The target was an HTH tetR-type domain-containing protein from Eubacteriales.

Target sequence: MTERKNEAHDMVMESLTQALLQLMEKKPLSKINVSELCTRAGVGRVSFYRNFDSMDDILVQHLKKCTDEWWRDFSQKEVESFYTDFWPELLEQYRANGHLVRLLYENNASHLIKDHIFACCRTTFEVDEEESYARAALAGALYGMVDEWIKRGMGSLPENFSIRKIINLMPRQEALTKKEL

Starting minibinder sequence: SEEAEEDEATIQELLDPMFVIFVKYLFVEGIFEATEDEELRELAEETLEGLEEELKPYHALFLERMRRLKAR

Modelled complex:
């Protein structure tokens, strides 16, 4: 039963995603109505409202499905591989969906990517206040890095891209304490 | 099957905390590698060890349930 509902949702999502991408080639997302989207997708309007909160939600749920499937597959690796492979592969999920991602940014809907990343970091939300702040900070940093990379055109990863490199760009302690001049 | 559905639910419940633990690890490792402060490096090292111990049981159970699912 749950598997059959998931399969139906996936088929509806795929049909709507393709239809929406095709329509967005011709006009902005704000000018696309649900009726024409559903007609193009061959999907009833009731089925749309049952599965999605909005047209933007179609694109973000598609991205979420891709990243969830990736993380499930990635998690089967040996732990040592996590450290080398995580960033290139995570960004590749966004690049593989680059048309969709660019359309979100062009239509002032990039906050949906932010919300998705924050949800990923808080899906196991604890009542502990300190943990809540830590997860929000981690999500913010992760989003900031992804957002900057997207805005720069989703190109090749910078050489030596890492959190260590980012920390090293900050002023060094000795430099800060000796800058009295 | 009912066993397959349970394994799928368990897998999903494991993936979420694994993601959070690993993201924490990446940021703390960045601090460990970059800092020139010995006290902060030592704290970061202790934190990394704790995160590894926290991740281990989740990852082991995840791999076990994935193997069971594939064997079907």
């Amino acid at each position: 039963m749950t598997e059959r509902k998931n399969e139906a949702h996936d088929m509806v999502m795929e049909s709507l995603t393709q239809a929406l991408l095709q329509l967005m080639e011709k006009k902005p997302l704000s000018k696309i109505n649900v009726s024409e989207l559903c007609t193009r997708a061959g999907v009833g309007r009731v089925s749309f409202y049952r599965n999605f909160d909005s047209m933007d939600d179609i694109l973000v749920q598609h991205l979420k499905k891709c990243t969830d499937e990736w993380w499930r597959d990635f998690s089967q690796k040996e732990v040592e591989s996590f450290y080398t492979d995580f960033w290139p592969e995570l960004l590749e999920q966004y690049r593989a969906n680059g048309h969709l991602v660019r359309l979100l940014y062009e239509n002032n809907a990039s906050h949906l990517i932010k919300d998705h990343i924050f949800a990923c970091c808080r899906t196991t939300f604890e009542v502990d206040e300190e943990e809540s702040y830590a997860r929000a900070a981690l999500a913010g940093a992760l989003y900031g890095m992804v957002d900057e990379w997207i805005k720069r055109g989703m190109g090749s990863l910078p050489e030596n891209f890492s959190i260590r490199k980012i920390i090293n760009l900050m002023p060094r302690q000795e430099a800060l304490t000796k800058k009295e001049l | 099957s009912e066993e397959a559905e349970e394994d799928e639910a368990t897998i999903q419940e494991l993936l979420d905390p694994m993601f959070v633990i690993f993201v924490k690890y990446l940021f703390v490792e960045g601090i460990f590698e970059a800092t020139e402060d010995e006290e902060l490096r030592e704290l970061a090292e202790e934190t990394l060890e704790g995160l590894e111990e926290e991740l281990k049981p989740y990852h082991a159970l995840f791999l076990e349930r994935m193997r069971r699912l594939k064997a079907r």

Binding was never measured; all structures and outcomes described here were computed predictions.

## Round 1: L15F and F62W

With L15F and F62W, the binder was predicted to fall far short of the starting design, which remained the reference.

On the binder's first helix, L15 had rested against target W71 and R72, with a backbone hydrogen bond to W71. Phenylalanine reached target T67 and C120 but lost that bond and the R72 contact. On the second helix, W62 exchanged target Q76 for W71 and hydrogen-bonded to S75. Both larger rings now met W71 and may have crowded it.

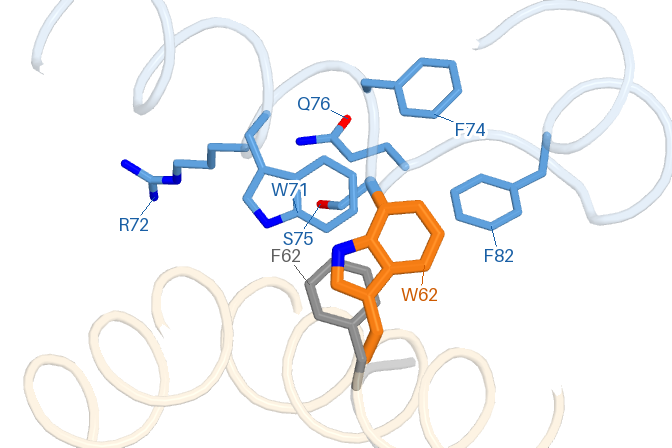
F62W beside target W71, S75 and Q76, with the old side chain gray, the new one orange and target residues blue. In every panel, a dashed line is a polar contact in that particular model; some don't hold up in repeat predictions, and the text doesn't count them.

## Round 2: E33K and L69Q

Given E33K and L69Q, predicted binding dropped, and neither change was kept.

Binder E33 had lain against target R164, so lysine brought two positive charges together. Binder I31 also lost contact with target I167. Repulsion plausibly outweighed the new hydrogen bond from binder Q69 to target R72, which leucine had only grazed.

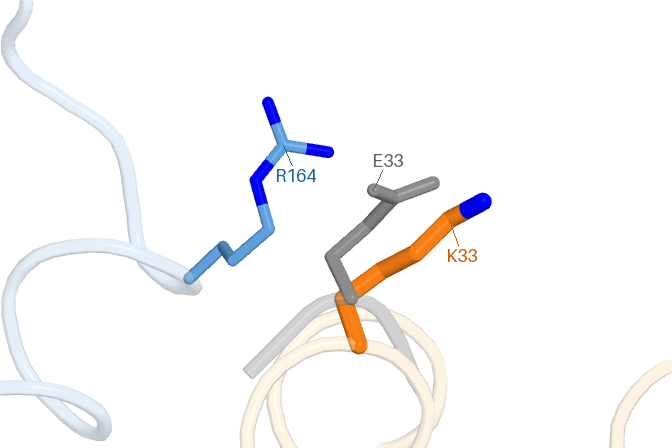
E33K beside target R164.

## Round 3: K24H and F62E

Introducing K24H and F62E sharply lowered the expected affinity, leaving the reference unchanged.

The variant could not be placed reliably on the target. In the reference, binder K24 formed a salt bridge with target E131 and leaned on L138, while binder F62 covered target S75 and Q76. A shorter, mostly neutral histidine would probably weaken the bridge, and glutamate would replace a broad packing surface with a charge.

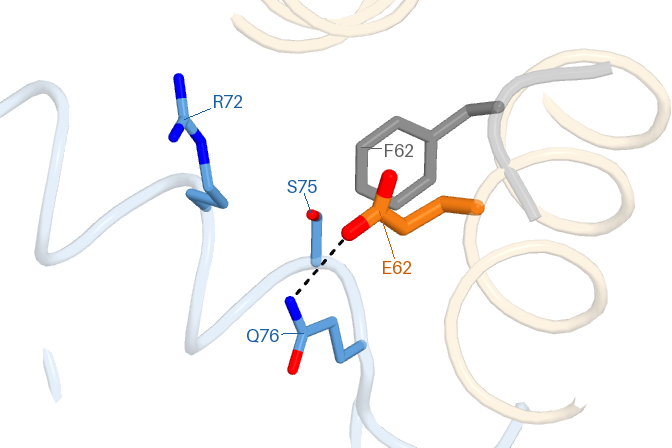
F62E with target R72, S75 and Q76.

## Round 4: E8Q and F27W

E8Q with F27W counted as a heavy loss for predicted binding and was discarded.

The modelled arrangement was too uncertain to reveal new contacts. Glutamine could not preserve the salt bridge from binder E8 to target R72. Binder F27 had nestled among target L138, A141 and I163, a nonpolar patch where tryptophan may have been too large.

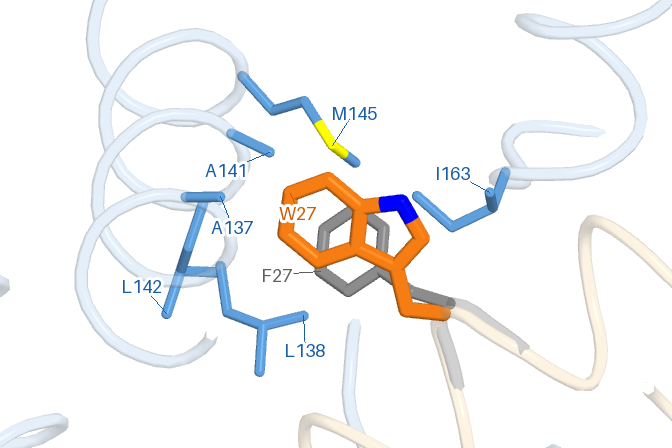
F27W, overlaid on the reference pose, among target L138, A141, L142, M145 and I163.

## Round 5: F19W and E29K

Following F19W and E29K, the complex was predicted to be more stable, and this variant became the reference.

Binder F19 had contacted target W71, F86 and C120. Tryptophan retained these partners and added W70 and C121, suggesting that its broader ring better filled this aromatic and cysteine-lined site. Binder K29 settled against target Y83, which glutamate had scarcely reached, and binder E33 gained packing and a hydrogen bond there too. Neither change could be credited alone.

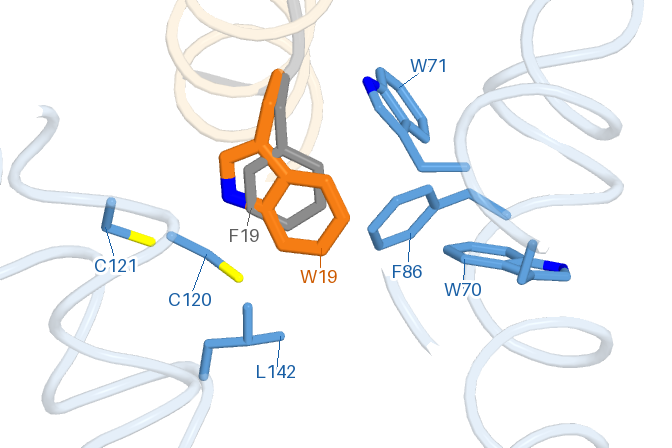
F19W among target W70, W71, F86, C120 and C121.

## Round 6: L15K and V20L

The binder carrying L15K and V20L greatly underperformed the reference in the predictions and was set aside.

K15 formed a salt bridge with target D68 but lost leucine's backbone hydrogen bond to W71 and its contact with R72, as F15 had. Binder L20, like valine, lay against target R135, yet binder K24 parted from target E131 and L138. The new charge pair apparently did not repay these losses.

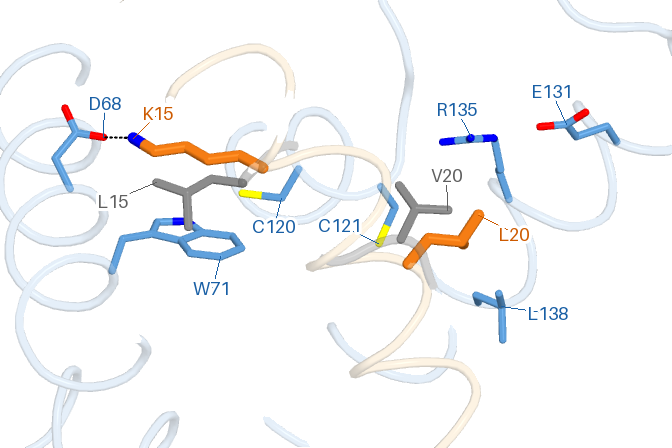
L15K and V20L with target D68, W71, E131, R135 and L138.

## Round 7: F22M and E33L

With F22M and E33L, computed binding stayed about level, and the reference was retained.

Binder M22 kept phenylalanine's contacts with target W71, F82 and F86, though not Y83. Binder L33 gave up the hydrogen bond to Y83 and only brushed target N160 and R164. New packing elsewhere may have compensated: binder M18, W19 and E52 reached target F82, L90 and Y83, respectively.

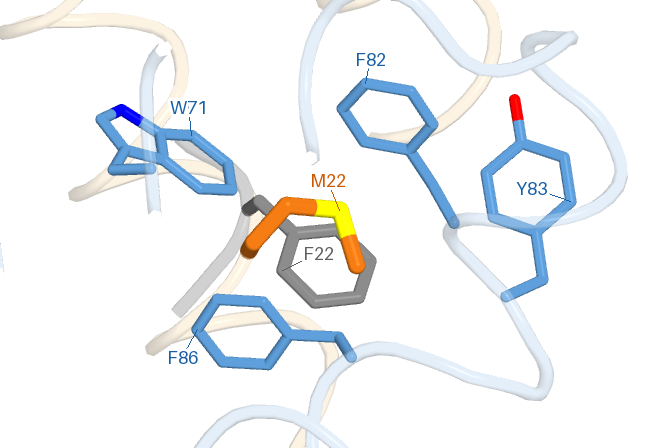
F22M among target W71, F82, Y83 and F86.

## Round 8: F22Y and L26F

Introducing F22Y and L26F lowered the predicted affinity, so both were dropped.

Binder L26 had touched target Y83 and F86, and phenylalanine added F82 and W87. Binder Y22, however, lost Y83 and F86, and binder E33 lost its hydrogen bond to Y83. Lying a helical turn apart, the two rings may have competed for the same aromatic surface.

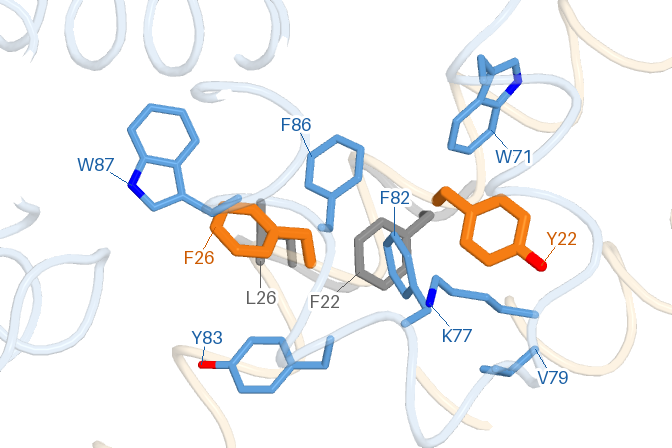
F22Y and L26F with target W71, F82, Y83, F86 and W87.

## Round 9: M18Y and L69Y

M18Y with L69Y amounted to a large setback for modelled binding, and the reference stood.

Binder M18 had only skimmed target W71 and S75, as binder L69 had target R72. The variant gave no dependable placement, and those faint original contacts did not explain so large an effect.

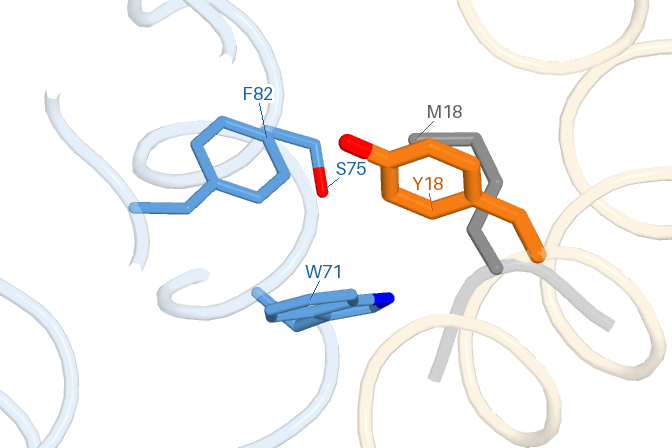
M18Y, overlaid on the reference pose, near target W71, S75 and F82.

## Round 10: W19I and F62T

After W19I and F62T, the complex was expected to be much less stable, and neither was adopted.

Where this variant would sit was uncertain. Both changes replaced aromatic rings with small, β-branched side chains less suited to helices. Isoleucine probably could not span the target site from W70 to C121, nor threonine cover target S75 and Q76 as phenylalanine had.

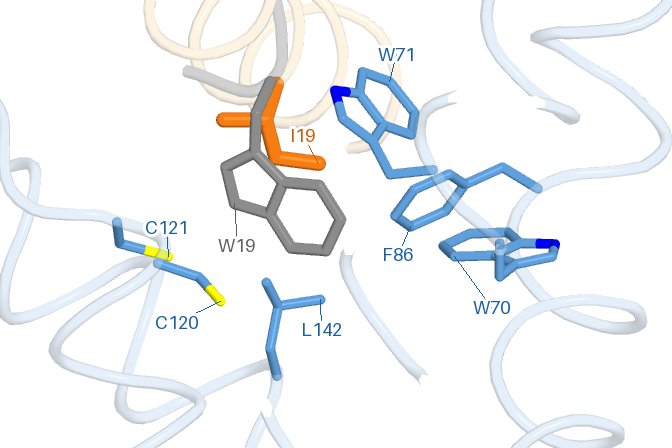
W19I among target W70, W71, F86, C120 and C121.

## Round 11: E33K and L69F

Assessed with E33K and L69F, the binder trailed the reference by a wide predicted margin and was not kept.

Binder K33 stayed against target Y83 and R164 but lost the hydrogen bond to Y83, and its charge again seemed ill suited to the arginine. Binder F69, like leucine, hardly met target R72. Elsewhere, binder F22 and Y25 left Y83, and binder H59 lost its hydrogen bond to the target K77 backbone.

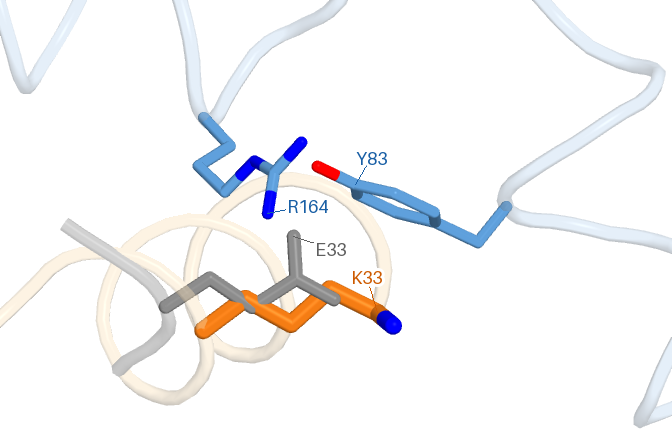
E33K beside target Y83 and R164.

## Round 12: L26Y and E33W

Given L26Y and E33W, modelled binding declined, and the reference held.

Binder Y26 added target W87 and I163 to leucine's contacts, but binder F22 lost target Y83 and F86, again suggesting competition between neighboring rings. Binder W33 forfeited glutamate's hold on Y83 and only glanced off target R164.

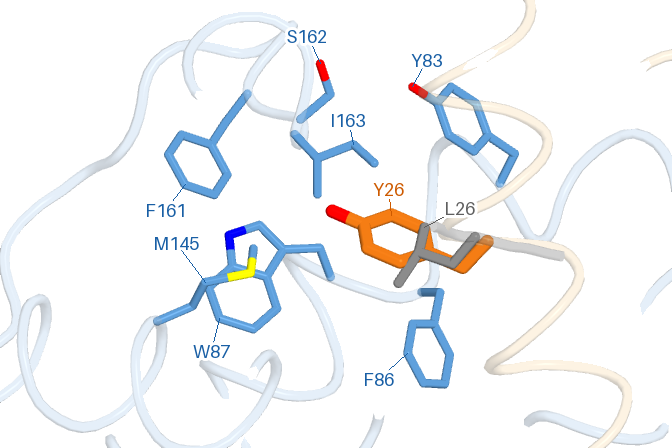
L26Y among target Y83, F86, W87 and I163.

## Round 13: E8W and D37Y

Bringing in E8W and D37Y reduced the computed affinity, and both were discarded.

At binder position 8, simple packing replaced the salt bridge to target R72. In the binder's loop, D37 had lacked a steady partner, and tyrosine scarcely reached target Q173 and E174. Losing the charge pair may have mattered, although binder D16 gained another with target R122.

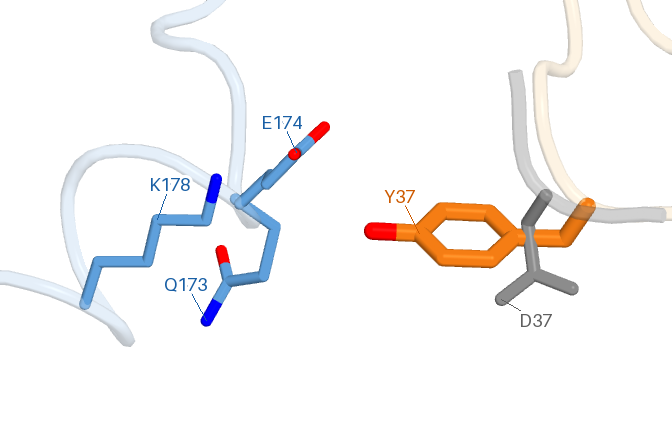
D37Y near target Q173, E174 and K178.

## Round 14: E33Y and L63F

E33Y with L63F was a severe loss for predicted binding, leaving the reference in place.

Binder Y33 still lay against target R164 but no longer touched or hydrogen-bonded to Y83. Binder F63 made only slight contact with target Q76, where leucine had packed. Both larger side chains apparently fitted less closely than those they replaced.

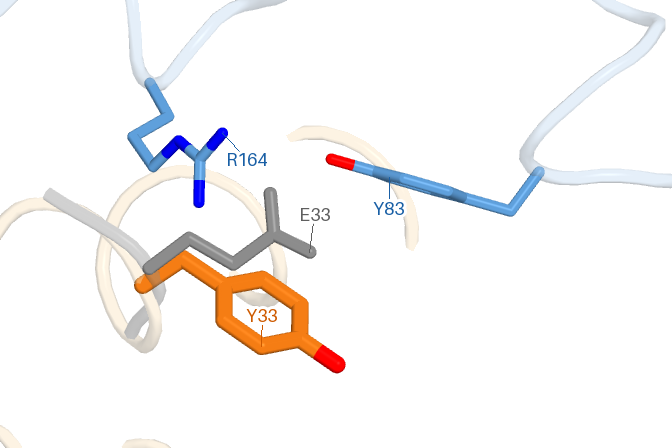
E33Y beside target Y83 and R164.

## Round 15: F22A and K29R

Following F22A and K29R, the modelled complex was more stable, and the variant became the reference.

Binder A22 kept only target F86 from phenylalanine's aromatic partners, while binder M18, V23 and E52 gained contacts with target F82, F86 and Y83, respectively. Where K29 had rested against Y83, arginine hydrogen-bonded to its backbone, although binder E33 lost its own bond to that residue. The small alanine may have let its neighbors settle closer, but its contribution could not be separated from arginine's.

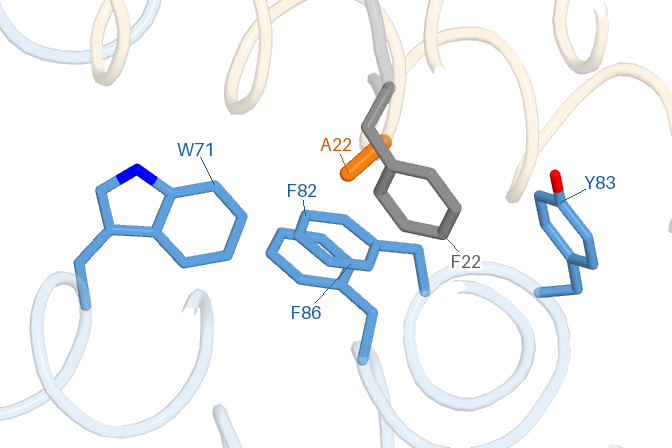
F22A among target W71, F82, Y83 and F86.

## What the predictions favored

The best design carried F19W, F22A and E29R, the last by way of lysine, and was predicted to bind far better than the start.

Final sequence: SEEAEEDEATIQELLDPMWVIAVKYLFVRGIFEATEDEELRELAEETLEGLEEELKPYHALFLERMRRLKAR

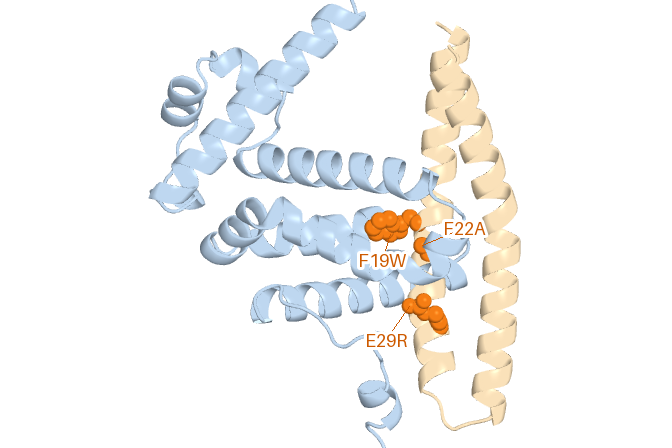
The final complex, with the target pale blue, the binder pale orange and side chains differing from the start as orange spheres.

The predictions favored a first helix with selectively placed bulk: tryptophan at 19 against target W70, W71, F86, C120 and C121, leucines at 15 and 26, and phenylalanine at 27 against target L138, A141, L142 and M145. Binder position 22 needed no ring, and alanine served well there alongside arginine at 29.

Around this core, they favored complementary charges, pairing binder E8, D16, K24 and E36 with target R72, R122, E131 and R172, respectively. On the second helix, they favored keeping H59, F62 and L63 along the target stretch from S75 to V79.

The choices to avoid were lysine or aromatic rings at binder position 33, near target R164, rings at 26, and the tested replacements of binder E8, L15 and F62. Because changes always came in pairs, each of these single-position preferences remained an inference.